Student: The target is a Rap1a immunity protein domain-containing protein from an unclassified Sphingomonas: MSVGTFLTRADALKAQGIGAMLSPEFAALRDEAKAATRQLRAEDEARRAAGKRPIACVPEGSSVGIMKMLDGLNALSPAEKKQPLKDGYARVLAKRYPCG

The starting binder is an antibody Fv: VH: QVQLQESGPGLVKPSETLSLTCAVSGYSISGGYVWGWIRQPPGKGLEWIGSILGDGTTKYNPSLKSRVTISVDTSKNQFSLKLSSVTAADTAVYYCAGNKRGDYSFDNWGQGTLVTVSS VL: QSVLTQPPSVSAAPGQKVTISCSGSSSLDGLGGVSWYQQLPGTAPKRLIYDNSKRPSGIPDRFSGSKSGTSATLGITGLQTGDEADYYCGTIDSSFNLVFGGGTKLEIK

The two are predicted to dock like this:
Amino acid sequence: MSVGTFLTRADALKAQGIGAMLSPEFAALRDEAKAATRQLRAEDEARRAAGKRPIACVPEGSSVGIMKMLDGLNALSPAEKKQPLKDGYARVLAKRYPCG
Amino acid sequence: QVQLQESGPGLVKPSETLSLTCAVSGYSISGGYVWGWIRQPPGKGLEWIGSILGDGTTKYNPSLKSRVTISVDTSKNQFSLKLSSVTAADTAVYYCAGNKRGDYSFDNWGQGTLVTVSS
Amino acid sequence: QSVLTQPPSVSAAPGQKVTISCSGSSSLDGLGGVSWYQQLPGTAPKRLIYDNSKRPSGIPDRFSGSKSGTSATLGITGLQTGDEADYYCGTIDSSFNLVFGGGTKLEIK
């Protein structure tokens, strides 16, 4: 799904308040976010094996909280919001955890 | 304006099922609130047991999930807790609670009821 | 297991200010934000703060909340003897379970 679609669905979920914790929509969005993270980790492993600069240099044991990730995705341009969620995640992580 | 009141036996024997009811007044139980059970062992902190929506959708604390059932009865405007296979560790004050709006906390609490697990 | 850490107790004189900290070993950066509850002796918890810093209607502005990183703070100014209570922080963790801190006893000297 696109960044824009993810953001629209996340906003609707956030508006449910504590009820969001009971929503199947939360599970769906969490699974999309996990898939994006796995794809980025695999790509960075491939880049390192090829001697290339990683997309991001996330410290071990660190994570970006969901609110900070949503803020980063919301700050992306309209063109970037039309891209796949993994590409939006990549841009947010590269900005927050630059390599070098 | 929303009021919650717990009721049920104050003494339960080990290995039996703890059963409590929360009566809701001033708001329809199916009106979009999230309802929950929280407990507090004597002299200790708060522990969330689980939550339920008016349509019966539940989420339980993973540490208790195998023993917990939370249900709604819309005709009585009530929701309930059943905790099976109790031990002395389940002795606590049990609170029911509710959340009126889209925030991530409980703003309405019952007065609490002490349940003692003893032979 | 999600853990919210609070000091076991704090104390101050009437009219003074105190702060109570709440630190998470997991993220306090979830959807729910941090809530704070006051529990007077023998009573049910009462919500003081939600969504990090918002006050419900009827809560005086001498109660304040803030969050920075993995830590949240409840502030109480103009302390009154009626403020003597246990205070709990709460949040929704990354698995969407509701978790509470261990509680802080406020003593008014």

What is the site like?

Tutor: It is mostly helical, with hydrophobic residues such as Leu13, Ile18, Met21, Leu22, Phe26 and Met67 alongside charged ones such as Lys14 and Asp71. Binder residues carry HC or LC, for heavy or light chain, and unprefixed residues are the target's. Numbering is sequential along each chain. Every structure and outcome here is computed by a prediction model, not measured.

Student: What does phenylalanine in place of LC Leu31 do?

Tutor: The starting design has no reliable placement, so the leucine's contacts are unknown. The variant comes out ahead in the prediction and becomes the current lead. LC Phe31 rests against Leu13, Lys14, Ile66, Met67 and Leu70, suggesting that the larger ring anchors the loop in a mostly hydrophobic patch.

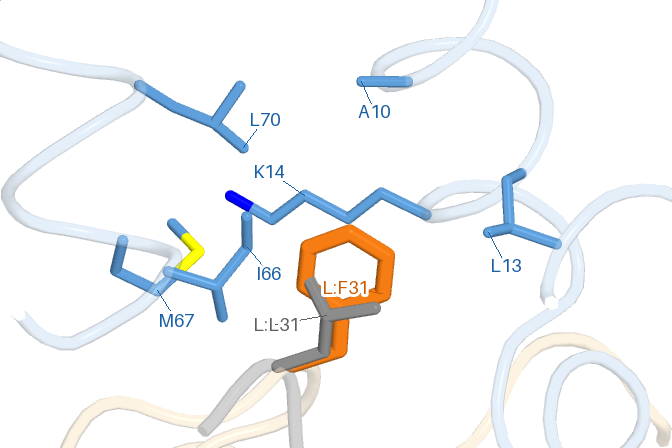
Phenylalanine (orange) in place of LC Leu31 (gray), with target residues including Leu13, Met67 and Leu70 (blue). Throughout, dashed lines are the polar contacts of just the one model drawn; the discussion ignores those that don't recur across predictions.

Student: And valine in place of LC Ile92, with tryptophan in place of LC Phe96?

Tutor: Both old residues touch Met21, and the phenylalanine also meets Ala20 and Phe26. This step falls behind the current lead. No dependable pose emerges; tryptophan may be too bulky, though the valine could also be responsible.

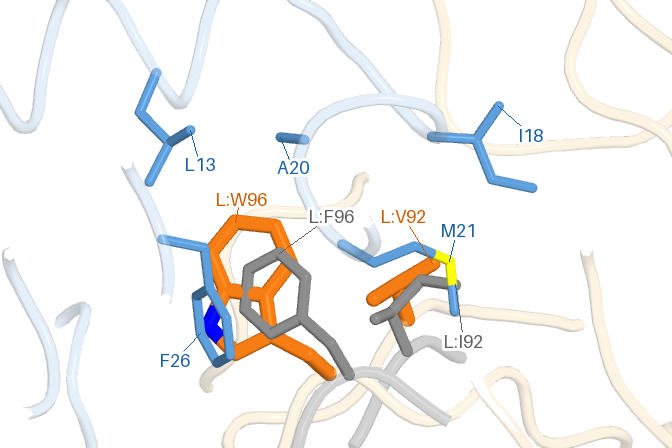
Tryptophan in place of LC Phe96 and valine in place of LC Ile92, with target Ala20, Met21 and Phe26.

Student: What about glycine in place of LC Asp29 and isoleucine in place of LC Leu98?

Tutor: The aspartate lies against Gly65 and Met67 and hydrogen-bonds to the backbone of Ile66 and Met67, while the leucine grazes Met21. The pair comes out far behind. Its placement is uncertain, perhaps because those bonds go with nothing to compensate.

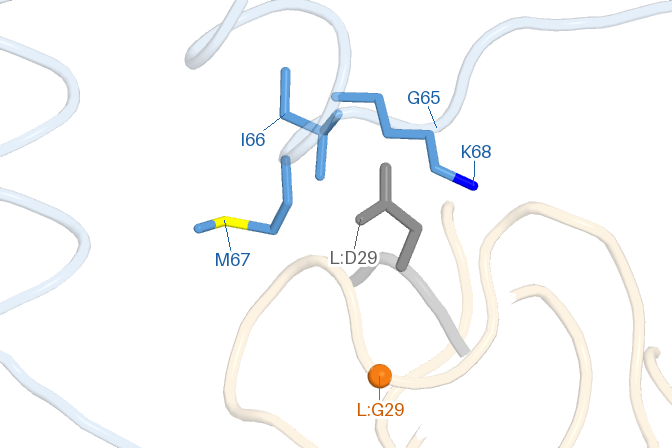
Glycine in place of LC Asp29, overlaid on the earlier pose, with target Gly65 to Lys68.

Student: Proline in place of LC Asp29, and leucine in place of LC Phe31?

Tutor: The aspartate makes those backbone bonds, and the ring covers the patch around Leu13 and Leu70. The prediction puts this far behind, without a settled pose. Undoing the first substitution is a likely cause, and proline may also strain the loop.

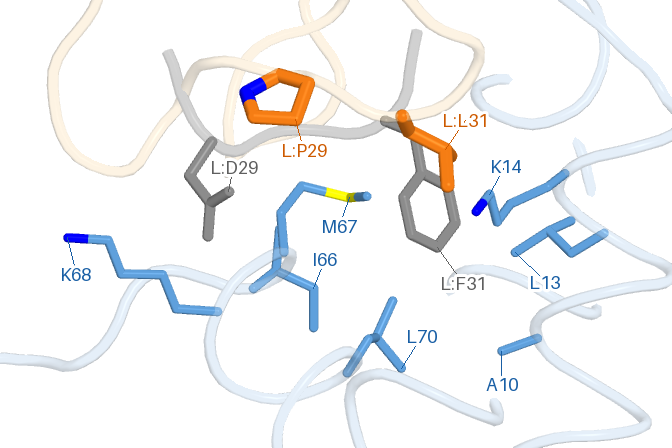
Leucine in place of LC Phe31 and proline in place of LC Asp29, with target Leu13, Met67 and Leu70.

Student: Methionine in place of LC Asp29, with tyrosine in place of LC Phe96?

Tutor: The old residues meet Gly65 to Met67 and the Ala20, Met21 and Phe26 cluster, respectively. The variant lands far behind and cannot be placed reliably. Lost hydrogen bonds or a hydroxyl among nonpolar groups could explain it.

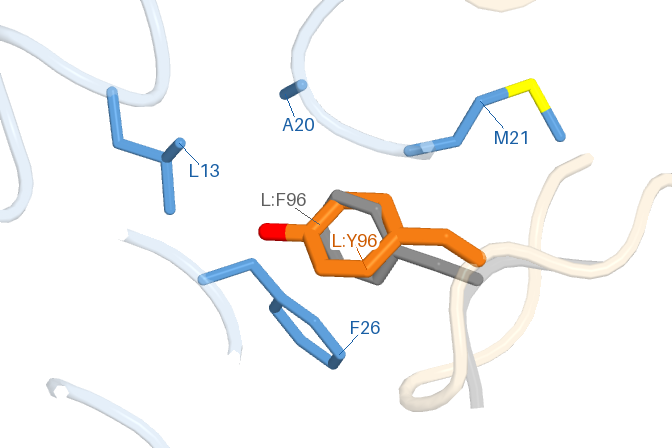
Tyrosine in place of LC Phe96, overlaid on the earlier pose, with target Ala20, Met21 and Phe26.

Student: How about isoleucine in place of HC Asp103 and phenylalanine in place of LC Asn97?

Tutor: The aspartate's backbone hydrogen-bonds to that of Ile18, and the asparagine brushes Met21. This comes out behind, with an uncertain pose. The contacts do not explain it, since isoleucine could make the same backbone bond.

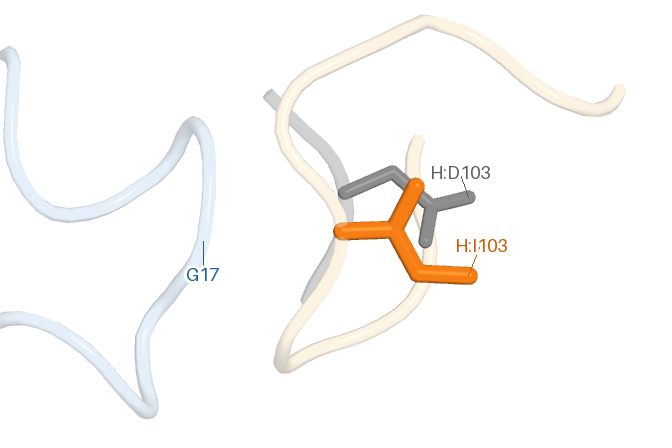
Isoleucine in place of HC Asp103, with target Gly17.

Student: Asparagine in place of LC Gly30, and leucine in place of LC Phe96?

Tutor: The glycine skims Ile66 and Met67; the ring sits against Ala20, Met21 and Phe26. The pair comes out ahead, and both are kept. LC Asn30 only grazes Met67, while LC Leu96 holds Met21 and Phe26. A smaller hydrophobic group may fit better there, but the credit cannot be divided.

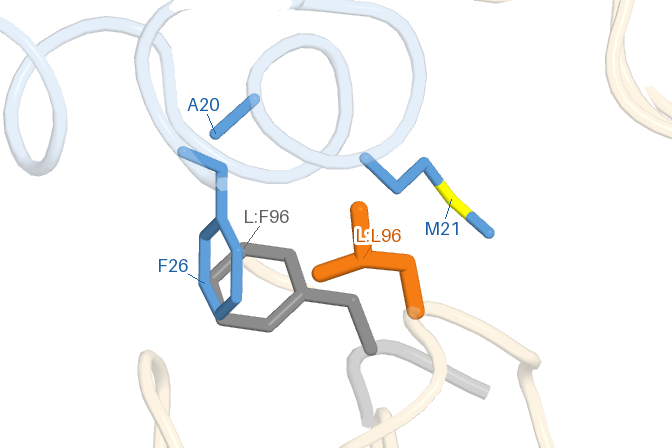
Leucine in place of LC Phe96, with target Ala20, Met21 and Phe26.

Student: What of phenylalanine in place of both LC Leu28 and LC Asp29?

Tutor: The leucine has no consistent contact. The aspartate now touches Gly65, Met67 and Lys68 and bonds to the backbone from Ile66 to Lys68. The variant moves ahead in the prediction and becomes the current lead.

LC Phe28 and LC Ser27 settle against Met67, while LC Phe29 finds no steady partner. LC Asn30 gains a backbone hydrogen bond with Lys14 and a bond to Asp71, although HC Tyr104 loses its packing against Lys14, and LC Ile92 against Met21. The gains apparently outweigh the losses, so the aspartate is replaceable.

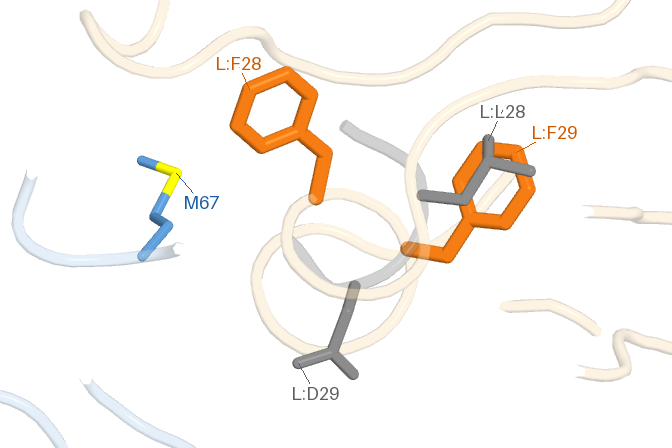
Phenylalanine in place of LC Leu28 and LC Asp29, with target Met67 and the old binder overlaid on the new pose.

Student: And aspartate in place of HC Leu53?

Tutor: The leucine leans on Leu22. This substitution comes out far behind. The aspartate still reaches Leu22, but the pose shifts, HC Lys59 leaves Leu22, and LC Ser27 and LC Phe28 leave Met67. A charge is probably costly against that nonpolar side chain.

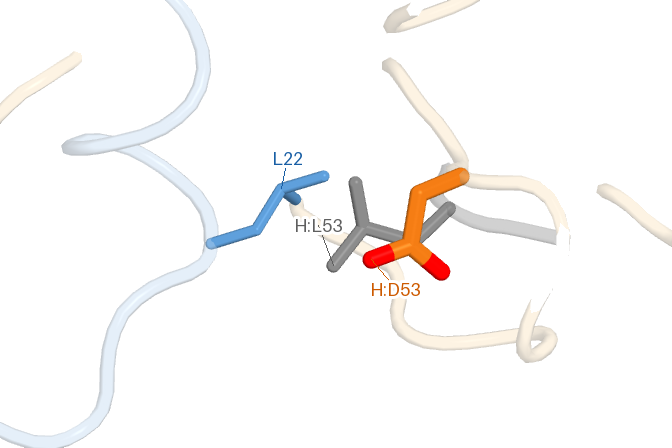
Aspartate in place of HC Leu53, with target Leu22.

Student: Tyrosine in place of LC Ser27, with phenylalanine in place of LC Leu96?

Tutor: The serine contacts Met67 and Lys68, and the leucine Ala20, Met21, Phe26 and Met67. The result trails far behind the current lead, with no trustworthy pose. Either ring might crowd the surface around Met67.

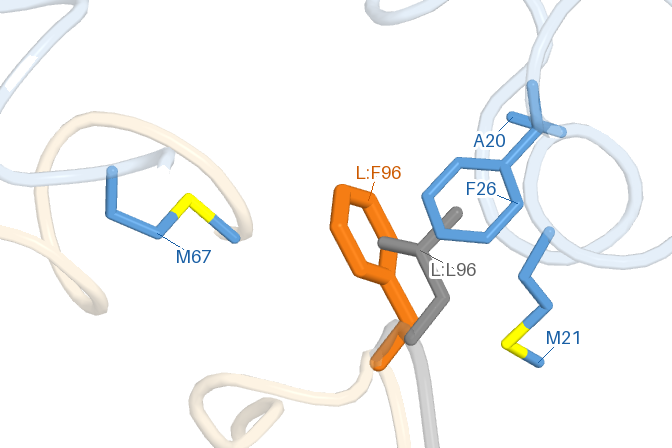
Phenylalanine in place of LC Leu96, with target Met21, Phe26 and Met67.

Student: Proline in place of HC Tyr104, and isoleucine in place of LC Leu96?

Tutor: The tyrosine bonds to the Lys14 backbone and lies over Gly17, Ile18 and Ala20; the leucine sits in its hydrophobic cluster. This step ends far behind and yields no clear placement. Losing the ring, constraining the backbone or moving the leucine's branch point could each spoil the fit.

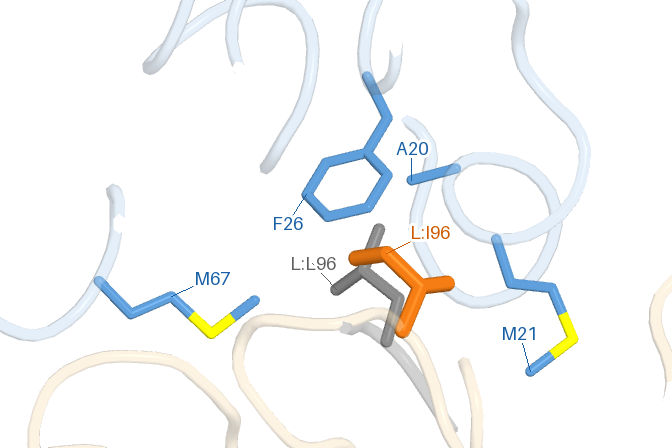
Isoleucine in place of LC Leu96, overlaid on the earlier pose, with target Met21, Phe26 and Met67.

Student: What does glycine in place of LC Ser94 do?

Tutor: The serine just reaches Phe26 and Met67. Glycine comes out ahead and is carried forward. It lightly touches those residues and Ile66, which explains little; extra backbone freedom may help.

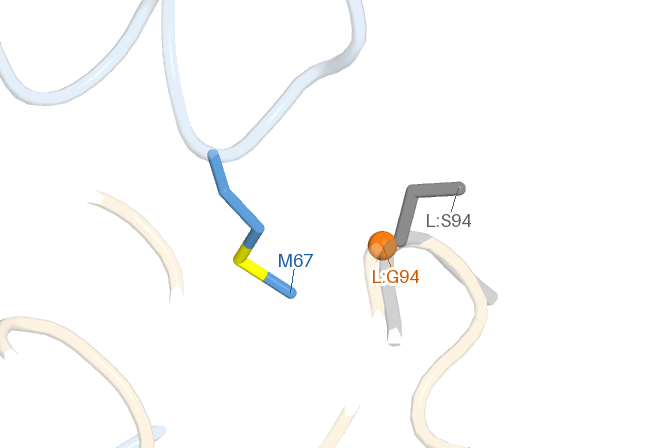
Glycine in place of LC Ser94, with target Met67.

Student: Aspartate in place of LC Phe31, with phenylalanine in place of LC Ile92?

Tutor: The old ring covers Leu13, Lys14, Met67 and Leu70, while the isoleucine grazes Met67. The prediction leaves this far behind, its pose unresolved. Trading a hydrophobic anchor for a charge is a plausible cause, though the new ring may also clash.

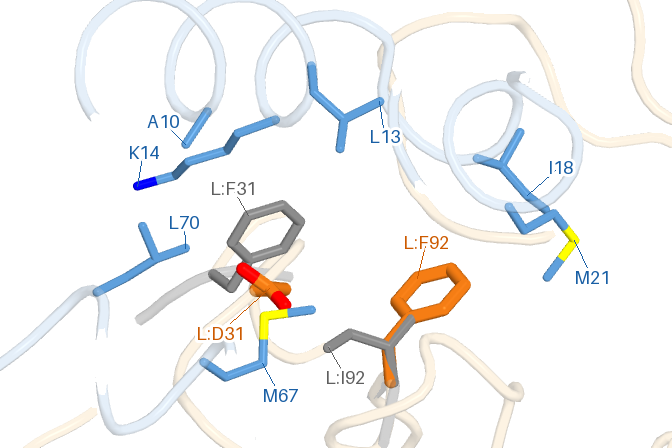
Aspartate in place of LC Phe31 and phenylalanine in place of LC Ile92, overlaid on the earlier pose, with target Leu13, Met21 and Met67.

Student: Isoleucine in place of HC Leu53, and tyrosine in place of LC Phe28?

Tutor: The old residues rest on Leu22 and Met67, respectively. The variant comes out about level, so the current lead stays. LC Tyr28 keeps the Met67 contact, while HC Ile53 only brushes Leu22. Similar chemistry seems tolerated at both positions.

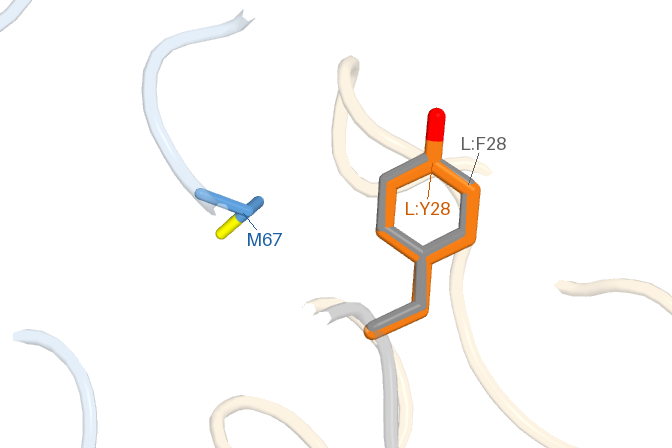
Tyrosine in place of LC Phe28, with target Met67.

Student: And phenylalanine in place of HC Tyr104, with aspartate in place of LC Gly94?

Tutor: The tyrosine covers Gly17, Ile18 and Ala20 and bonds to the backbone of Lys14 and Gly17. The glycine skims Phe26, Ile66 and Met67. This pair comes out ahead and is kept. HC Phe104 retains the packing without the hydrogen bonds. LC Asp94 meets Gly65 and bonds to the backbone of Ile66 and Met67, as LC Asp29 does in earlier designs. Its carboxylate may cap exposed amides at the start of that helix, but neither substitution is tested alone.

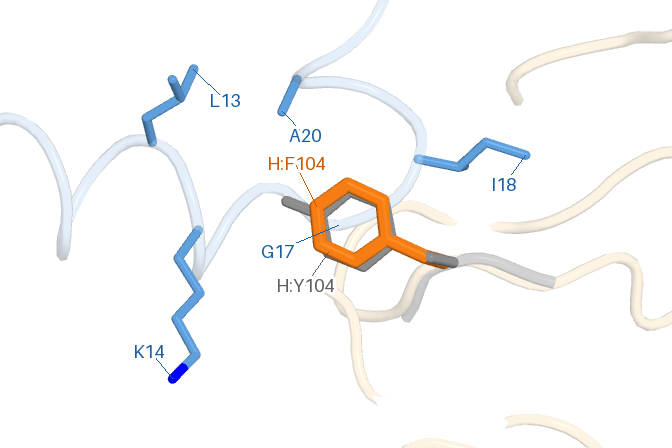
Phenylalanine in place of HC Tyr104, with target Lys14, Gly17, Ile18 and Ala20.

Student: Which design is best overall?

Tutor: This last one, which is far ahead of the start and has a confidently predicted interface. It carries HC Phe104 and LC Phe28, LC Phe29, LC Asn30, LC Phe31, LC Asp94 and LC Leu96: VH: QVQLQESGPGLVKPSETLSLTCAVSGYSISGGYVWGWIRQPPGKGLEWIGSILGDGTTKYNPSLKSRVTISVDTSKNQFSLKLSSVTAADTAVYYCAGNKRGDFSFDNWGQGTLVTVSS VL: QSVLTQPPSVSAAPGQKVTISCSGSSSFFNFGGVSWYQQLPGTAPKRLIYDNSKRPSGIPDRFSGSKSGTSATLGITGLQTGDEADYYCGTIDDSLNLVFGGGTKLEIK

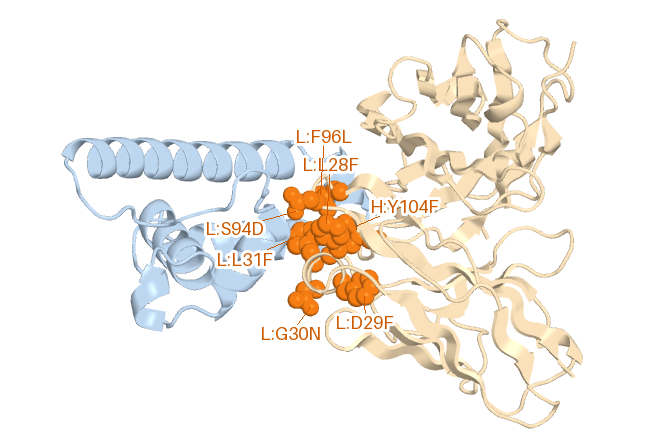
The final complex, with the target pale blue, the binder pale orange and side chains that differ from the start as orange spheres.

Student: So what does this target want from a binder?

Tutor: The predictions favor closely fitted hydrophobic contacts, most clearly phenylalanine at LC 31 against Leu13, Met67 and Leu70. Paired substitutions also support leucine at LC 96 by Met21 and Phe26, an aromatic ring at LC 28 on Met67, and another at HC 104 over Gly17, Ile18 and Ala20. HC 53 does best staying nonpolar against Leu22. The favored polar groups have specific partners: LC Asp94 at the backbone of Ile66 and Met67, and LC Asn30 at Asp71.

The predictions argue against aspartate at HC 53. Less certainly, because other substitutions accompany them, they also disfavor aspartate or leucine at LC 31, proline at HC 104, and aromatic rings or isoleucine at LC 96.